The target was a RelE/ParE family toxin of a type II toxin-antitoxin system, from an unclassified Candidatus Micrarchaeota.

Target sequence: MYGIEFDSAWDRYFEKLAPDIQKRIWKKILRIKDGLPGRHLHYGIDYFVEEVGQYRVCYKSFEVKKVRRLYFVGDHKEYEKWMRGL

Starting nanobody: QVKLEESGGGSVQTGGSLRLTCAASGRISSDYTMGWFRQAPGKEREFVSGITWSGSIRGYADSVKGRFTISRDNAKNTVDLQMNSLKPEDTAIYYCAAGRARGSMSVPSKYDYWGQGTQVTVSS

The predicted pose of the binder on its target:
Amino acid sequence: MYGIEFDSAWDRYFEKLAPDIQKRIWKKILRIKDGLPGRHLHYGIDYFVEEVGQYRVCYKSFEVKKVRRLYFVGDHKEYEKWMRGL
Amino acid sequence: QVKLEESGGGSVQTGGSLRLTCAASGRISSDYTMGWFRQAPGKEREFVSGITWSGSIRGYADSVKGRFTISRDNAKNTVDLQMNSLKPEDTAIYYCAAGRARGSMSVPSKYDYWGQGTQVTVSS
């Protein structure tokens, strides 16, 4: 079980989502909190990604502190844009 | 009906610490978020920190990250904001708020209940 922290930019991405998508993302956040195994995003970049339909949630996992920090959520187009800015 | 009361404000020198407490009376739903906002003279009200009523999900503004810690006390029905390494730019009226802000915390319009505010003053 992890503590969840929202990065300061998280709300800007989350607030763009339709209400029904927000509910689905929220349910995924609760699973991430429970320790859902994540898929590593890139070599040398310490992000994990979870999928909700066409949407992606990106987070870092801090195992010593037992905290997962959520940085991004968006559809495939927004995800590729966010990744290019990394 | 929910009432929120802030306490712990005051004056402190740069580098000092203060602990704000928000006491809630009345029934708060377990899916509510408690938030701290602040407003300095001549500026817009800004998000400081938030925590779900369960205590398991938290958020911080960039300007306070690493210096402020939000926590919840189940026994006392309070939410605390521990403010360390205070700077003059932290001077503001601090407001406690409660609302259904699931998945986001920084949007004031999602908060239904607001406290009266407590003044924090940080001198150089």
């Amino acid at each position: 079980m992890y503590g969840i922290e929202f990065d300061s930019a998280w709300d800007r991405y989350f607030e763009k989502l339709a209400p029904d998508i927000q509910k689905r993302i929220w349910k995924k956040i609760l699973r991430i909190k429970d320790g859902l195994p994540g898929r590593h995003l890139h070599y040398g970049i310490d992000y994990f990604v979870e999928e909700v339909g066409q949407y992606r949630v990106c987070y870092k996992s801090f195992e010593v502190k037992k905290v997962r920090r959520l940085y991004f959520v968006g559809d495939h187009k927004e995800y590729e844009k966010w990744m290019r800015g990394l | 009906q929910v009432k929120l009361e802030e306490s712990g404000g005051g004056s402190v020198q740069t580098g000092g610490s203060l602990r704000l407490t928000c006491a809630a009376s009345g029934r708060i739903s377990s899916d509510y978020t408690m938030g701290w906002f602040r407003q300095a003279p001549g500026k817009e009200r800004e998000f400081v920190s938030g925590i779900t009523w369960s205590g398991s999900i938290r958020g911080y503004a960039d300007s306070v990250k690493g210096r402020f810690t939000i926590s919840r006390d189940n026994a006392k029905n309070t939410v605390d904001l521990q403010m360390n390494s205070l700077k003059p730019e932290d001077t503001a009226i601090y407001y406690c708020a409660a609302g259904r802000a699931r998945g986001s915390m920084s949007v004031p319009s999602k908060y239904d209940y607001w406290g009266q505010g407590t003044q924090v003053t940080v001198s150089s």

All structures and all effects of mutations described here were computed, not measured.

The first design combined S104->H and S106->N in the nanobody's CDR3 (numbered sequentially along the chain), and what they produced was much weaker predicted binding. In the parent, meaning the best design so far, S104 lay against D11, F14 and E15 on a target helix and hydrogen-bonded to E15, while S106 hydrogen-bonded to D11. The mutant could not be placed reliably on the target. Larger side chains may have crowded the helix, though neither mutation could be blamed alone.

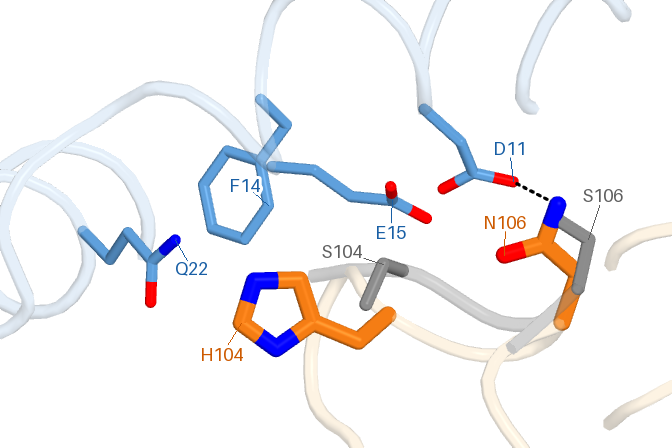
S104->H and S106->N near target D11, F14, E15 and Q22, with old side chains in gray, new ones in orange and target residues in blue. The close-ups each come from a single predicted structure, whose polar contacts are dashed; the description keeps to bonds found in a majority of the models.

The consequence of T52->S in CDR2 and K110->E in CDR3 was sharply weakened binding in the prediction. T52 had only grazed target W26, but K110 had formed a salt bridge with target E15. No dependable complex emerged. Facing one glutamate with another would turn attraction into repulsion, a plausible cause, although the threonine's lost methyl group could also have mattered.

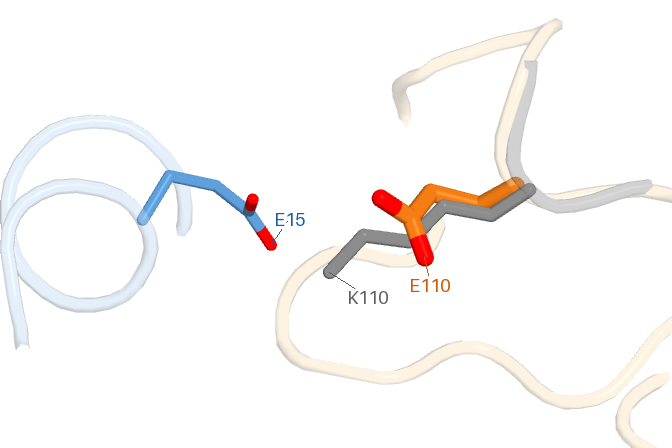
K110->E beside target E15, with the variant laid onto the parent's pose.

Introduced into the parent's CDR2, I57->L and R58->I produced a large loss in predicted binding. I57 had nestled against the target's hydrophobic I4, F6 and W26, while the backbone of R58 hydrogen-bonded to I4 and F6, as neighboring strands do in a sheet. Changing the side-chain branching here might have disturbed that pairing, but the new structure was too uncertain to tell.

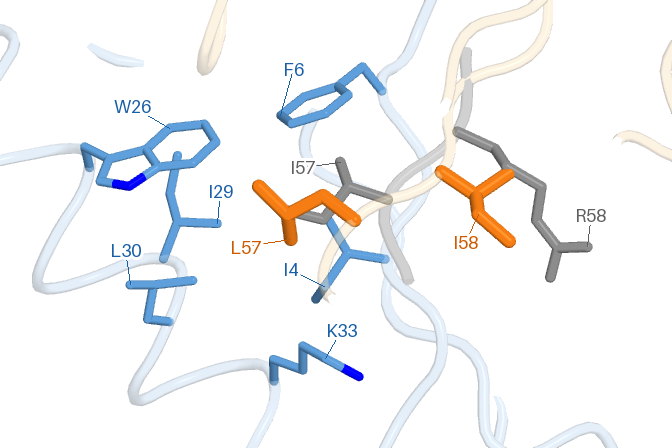
I57->L and R58->I with target I4, F6, W26, I29, L30 and K33.

R58->G with S104->G gave weaker predicted binding. Both mutations removed a side chain, one beside the target strand and the other beside the helix carrying D11 and E15, and the nanobody found no clear position. Glycine can still make backbone hydrogen bonds, but its flexibility may have made the strand pairing at position 58 harder to hold.

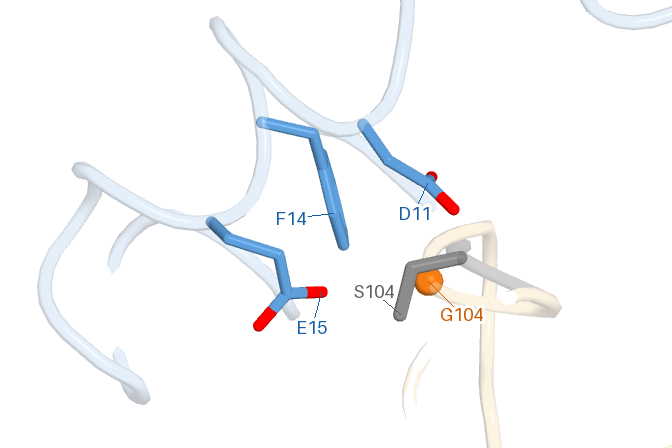
S104->G next to target D11, F14 and E15.

The computed consequence of S106->K alone was greatly weakened binding. A lysine near the target's acidic D11 might sound attractive, but the serine already held that residue through both backbone and side-chain hydrogen bonds. With no trustworthy mutant structure, the likeliest reading was that this spot needed a short, precisely placed hydroxyl more than an opposite charge.

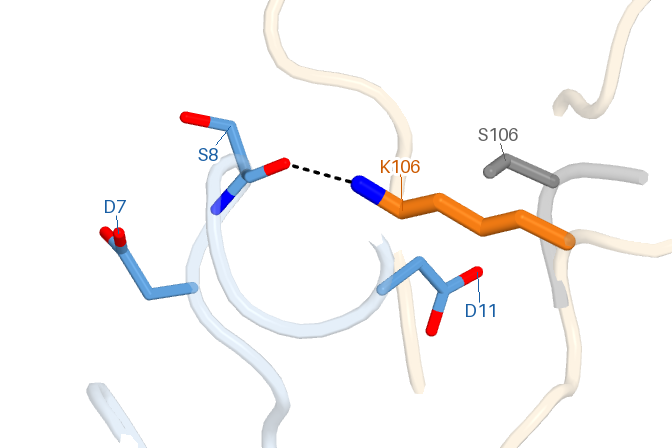
S106->K near target D7, S8 and D11.

Placed in the parent's CDR2, G59->Y brought a loss in predicted binding. The glycine had made only glancing contact with target F6, and the tyrosine's contacts could not be established. Light contact need not mean spare room, and an aromatic ring may simply not have fitted.

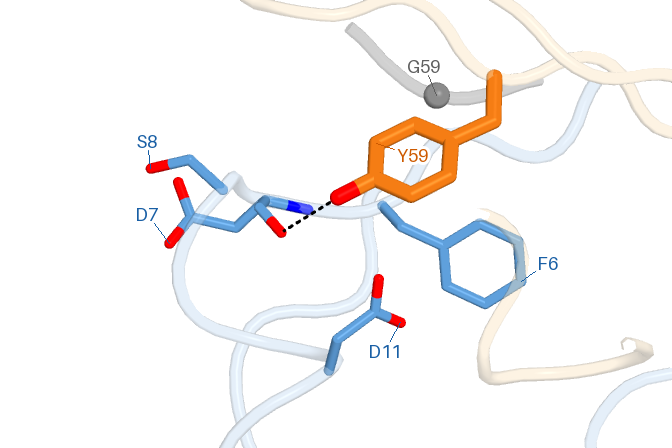
G59->Y with target F6, D7, S8 and D11.

What G59->D and S104->A produced together was far weaker modelled binding, with no convincing arrangement of the two proteins. Aspartate would bring a charge near the target's hydrophobic F6, while alanine could not keep the serine's hydrogen bond to target E15. Whether either effect drove the result remained open.

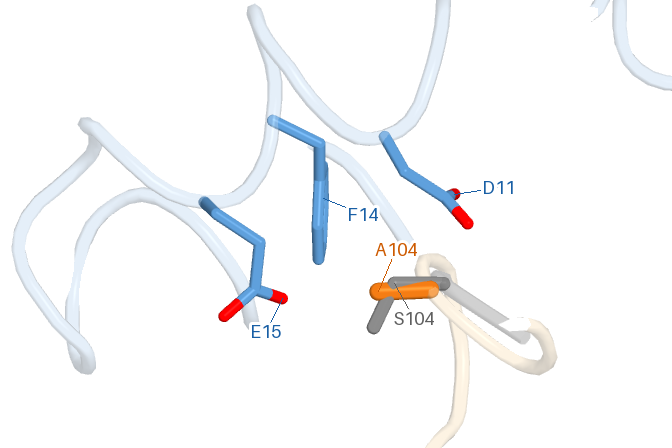
S104->A beside target D11, F14 and E15.

The result of S56->D and S106->T was weakened predicted binding. In CDR2, S56 had shared a backbone hydrogen bond with target I4 and rested against target K33. An aspartate could in principle pair with that lysine, but the complex was too poorly defined to show it. Threonine retained a hydroxyl at position 106, though its extra methyl group may have hindered the approach to target D11.

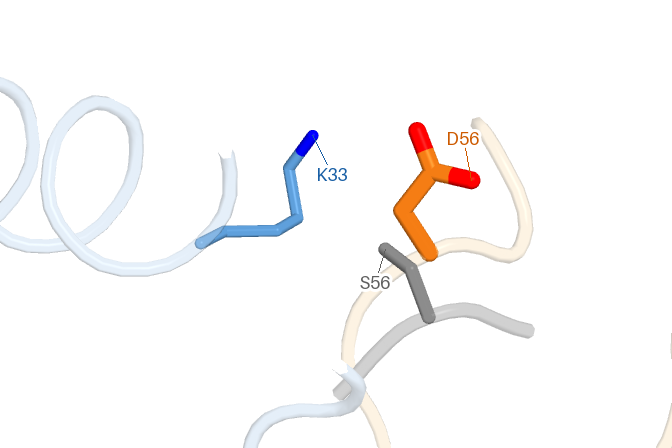
S56->D near target K33.

Introduced together, R58->Y and S104->G produced a large gain in predicted binding, and this design became the parent. Y58 kept the backbone hydrogen bonds to target I4 and F6 and added packing against I4 and E5. G104 only brushed the helix that serine had pressed against. Elsewhere, the nanobody's framework D62 was no longer close to the like-charged target D7.

The earlier design with R58->G also carried S104->G, so tyrosine clearly outperformed glycine at position 58, probably because it favors strand geometry and offers a broad ring for packing. Whether S104->G helped or was merely tolerated was not isolated.

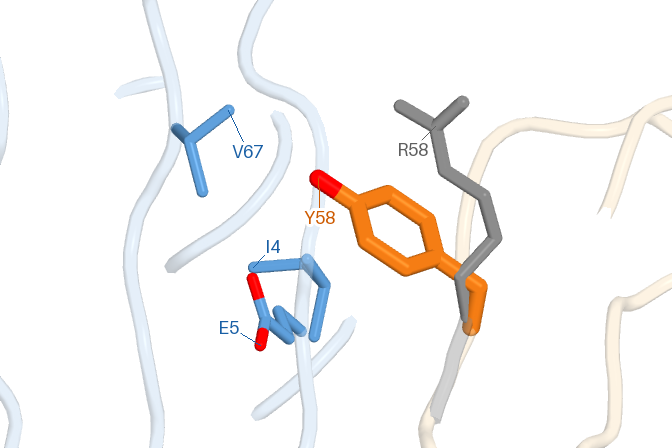
R58->Y with target I4, E5 and V67.

On this new parent, G59->A and S106->V yielded much weaker predicted binding. S106 had both touched and hydrogen-bonded to target D11, and valine had no hydroxyl to offer the carboxylate. Alanine added just a methyl group near target F6, though even that may have been unwelcome. No reliable structure was available to separate the two.

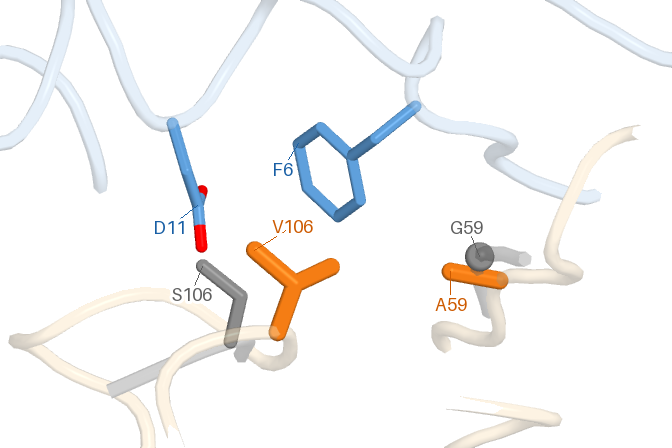
S106->V and G59->A near target F6 and D11.

The consequence of Y58->F and G103->I was a steep fall in expected binding, and the mutant's placement was unresolved. Phenylalanine preserved the ring that had lain on target I4 and E5, dropping only the hydroxyl. In CDR3, G103 had made a backbone hydrogen bond to target W10, and a bulky, branched residue could have distorted that loop. This was the more drastic change chemically, but the tyrosine's hydroxyl could not be dismissed.

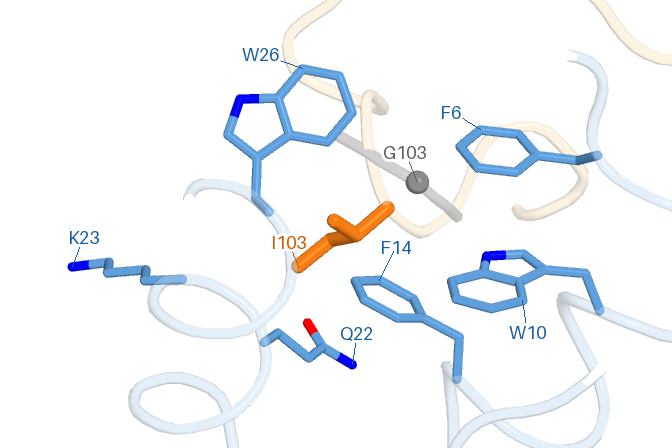
G103->I laid onto the parent's pose, among target F6, W10, F14, Q22, K23 and W26.

Added to the parent, S56->R and I57->V caused a large loss in computed binding. I57 had contacted target I4, F6, W26 and K33, a patch that the shorter valine would probably fill less well. Arginine at position 56 would also put a long, positive side chain near target K33. Both explanations rested on the parent's structure, since the mutant's was uncertain.

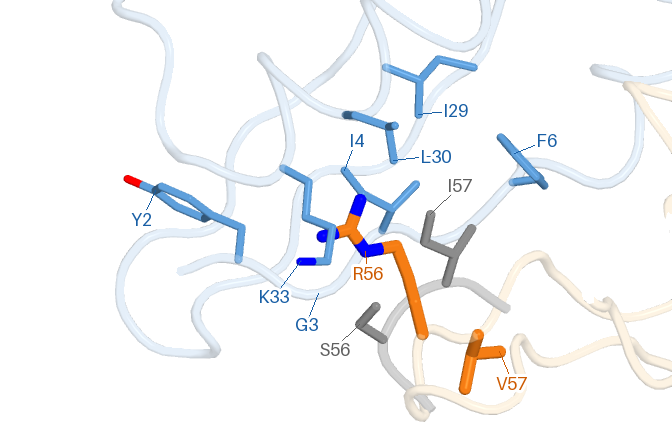
S56->R and I57->V overlaid on the parent's pose, with target residues including I4, F6, L30 and K33.

What came of G103->R and S106->D was far weaker predicted binding, without a credible docked arrangement. Aspartate replaced a hydrogen-bond donor to target D11 with a charge likely to repel it. Arginine, meanwhile, may have demanded too much room where the glycine's backbone had reached target W10.

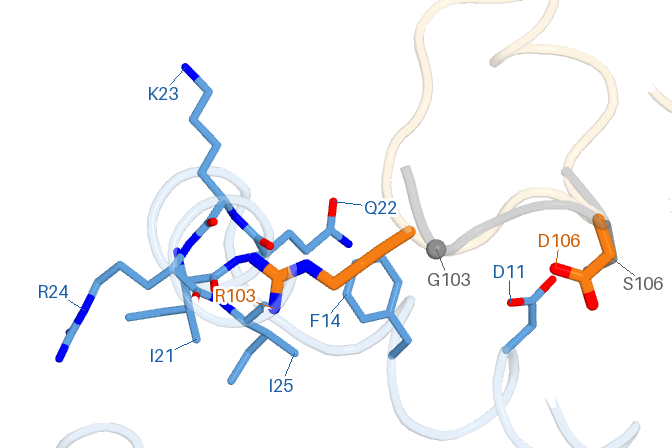
G103->R and S106->D on the parent's pose, near target residues including D11, F14, Q22 and K23.

The predicted effect of G104->E and S106->N was severely weakened binding. G104 had sat at the edge of target D11, F14 and E15, so a glutamate there would face acidic neighbors. Asparagine can donate hydrogen bonds, but perhaps not at the distance from which serine had held D11. The new contacts could not be read with any confidence.

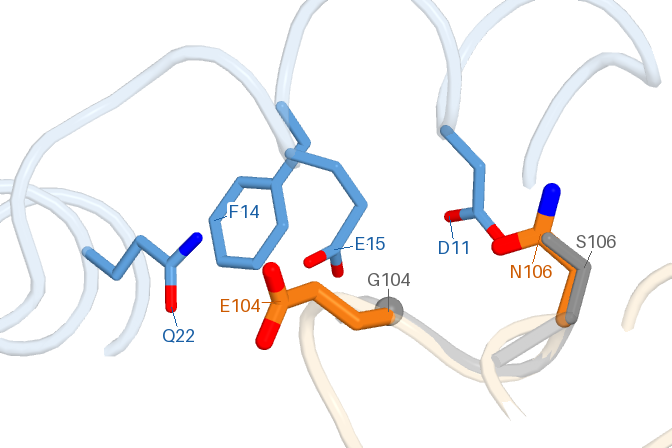
S106->N and G104->E superimposed on the parent's pose, with target D11, F14, E15 and Q22.

Brought into CDR3, R102->D and K110->H produced a loss in predicted binding. D102 stayed against target W26, as the arginine had, and gained a salt bridge with target K23. The nanobody's T52 and A101 also settled onto W26. However, H110 made no steady contact where lysine had paired with target E15, and G103 lost its hydrogen bond to target W10. The new contacts apparently did not make up for those given away.

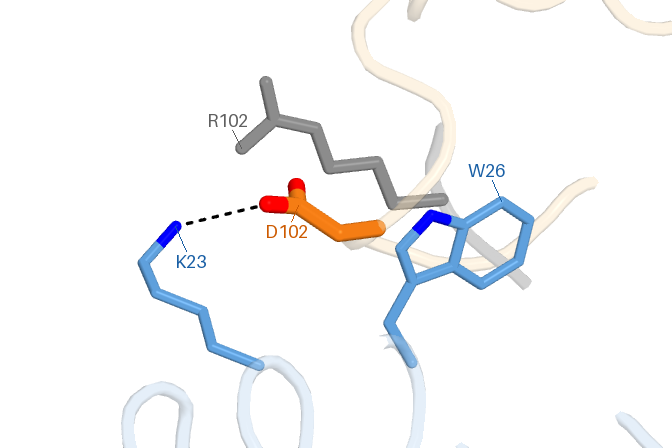
R102->D with target K23 and W26.

What S56->G produced on its own was tighter predicted binding, and the mutation was carried forward. Glycine kept the backbone hydrogen bond to target I4 and gave up the serine's contact with target K33. The contacts therefore did not explain the gain, though a freer backbone may have let CDR2 sit more comfortably along the target strand.

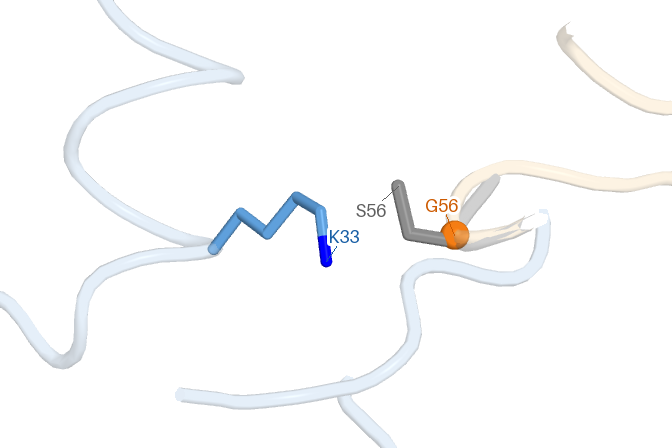
S56->G beside target K33.

The consequence of R102->F and K110->P was greatly reduced modelled binding. Phenylalanine might have replaced arginine against target W26, but no well-defined complex supported that idea. Proline could not maintain the salt bridge to target E15, and its rigid backbone may also have reshaped CDR3.

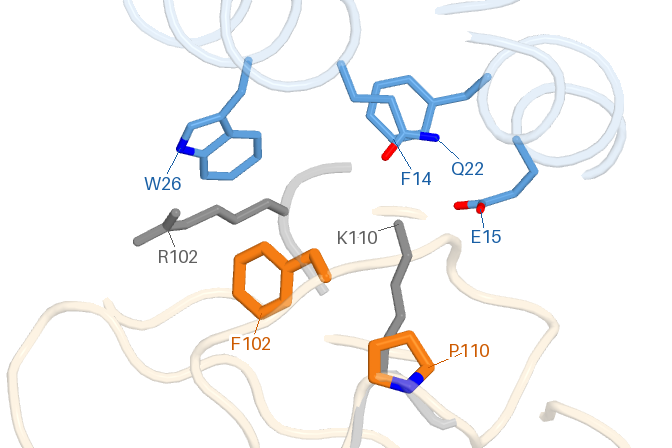
R102->F and K110->P laid onto the parent's pose, with target F14, E15, Q22 and W26.

Introduced by itself, I57->L lowered predicted binding. Leucine touched the same target residues as isoleucine, namely I4, F6, W26 and K33, while framework D62 stopped packing against target S8. Such similar contacts explained little. Isoleucine branches closer to the backbone, which may have suited both the strand conformation and the shape of this patch.

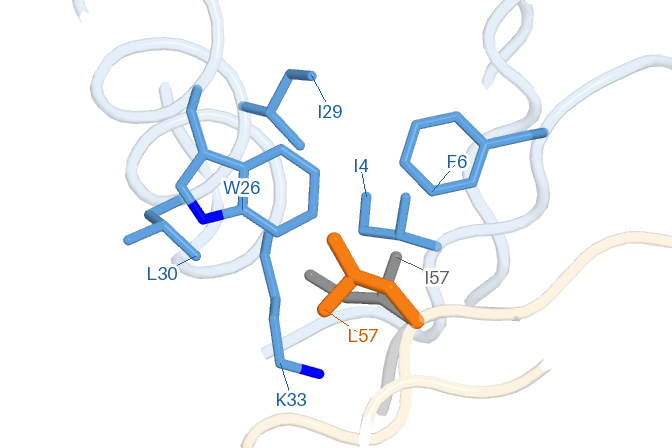
I57->L among target I4, F6, W26, I29, L30 and K33.

G55->K in CDR2 and R102->Q in CDR3 gave tighter predicted binding, and both were kept. G55 had made no steady contact, whereas K55 lightly touched target L30 and K33. Q102 remained against target W26. The hydrogen bonds from G56 to target I4 and from G103 to target W10 disappeared, as did the packing of D62 on target S8, so the contacts offered no clear reason for the gain. Removing a positive charge near target K23 might have helped, but neither mutation was tried alone.

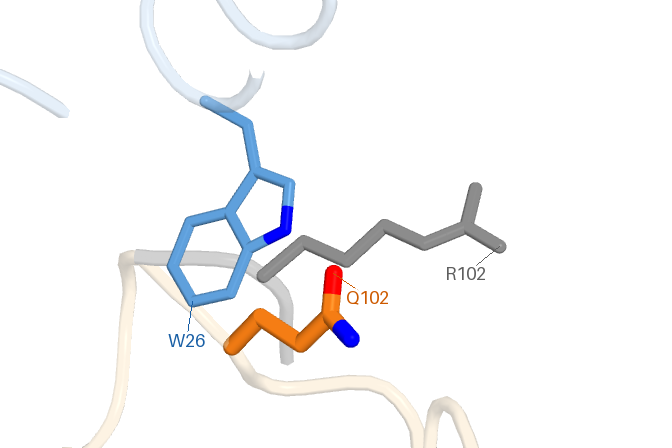
R102->Q beside target W26.

That design was the best overall, with far stronger predicted binding than the start and a confidently modelled interface. It carried G55->K, S56->G, R58->Y, R102->Q and S104->G.

Final nanobody: QVKLEESGGGSVQTGGSLRLTCAASGRISSDYTMGWFRQAPGKEREFVSGITWSKGIYGYADSVKGRFTISRDNAKNTVDLQMNSLKPEDTAIYYCAAGRAQGGMSVPSKYDYWGQGTQVTVSS

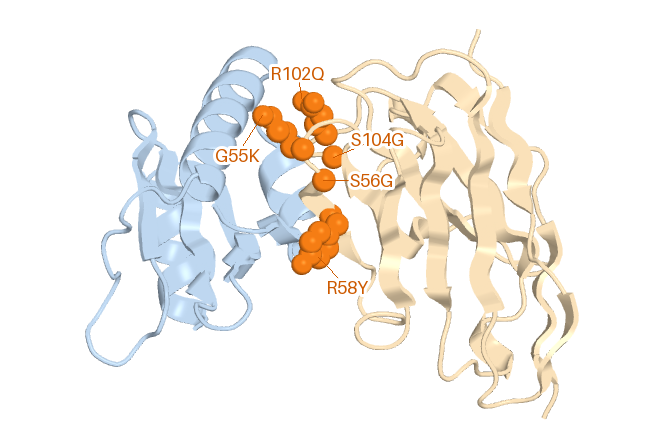
The whole final complex, with the target in pale blue, the nanobody in pale orange and side chains that differ from the start as orange spheres.

The predictions favored a binder that paired its CDR2 backbone with the target strand at I4 and F6. Tyrosine at binder position 58 added packing along that strand, and isoleucine at 57 suited the hydrophobic patch of target I4, F6 and W26 better than leucine did. Glycine was preferred to serine at 56. Target W26 was also covered by the binder's T52 and by position 102, where a neutral glutamine served and a positive charge was not required.

Along the target helix, the predictions favored serine at binder position 106 to hydrogen-bond with D11, lysine at 110 to pair with E15, and a very small residue at 104. The binder's M105, against target F6 and D11, and V107, against target E15, also belonged to the interface but were never varied.

The changes to avoid, by these predictions, were replacing the binder's S106 or K110, adding side chains at its G59 or G103, and pointing acidic residues at target D11 and E15. Much of that evidence came from paired mutations, so the firmest warnings were those tested alone: S106->K, G59->Y and I57->L.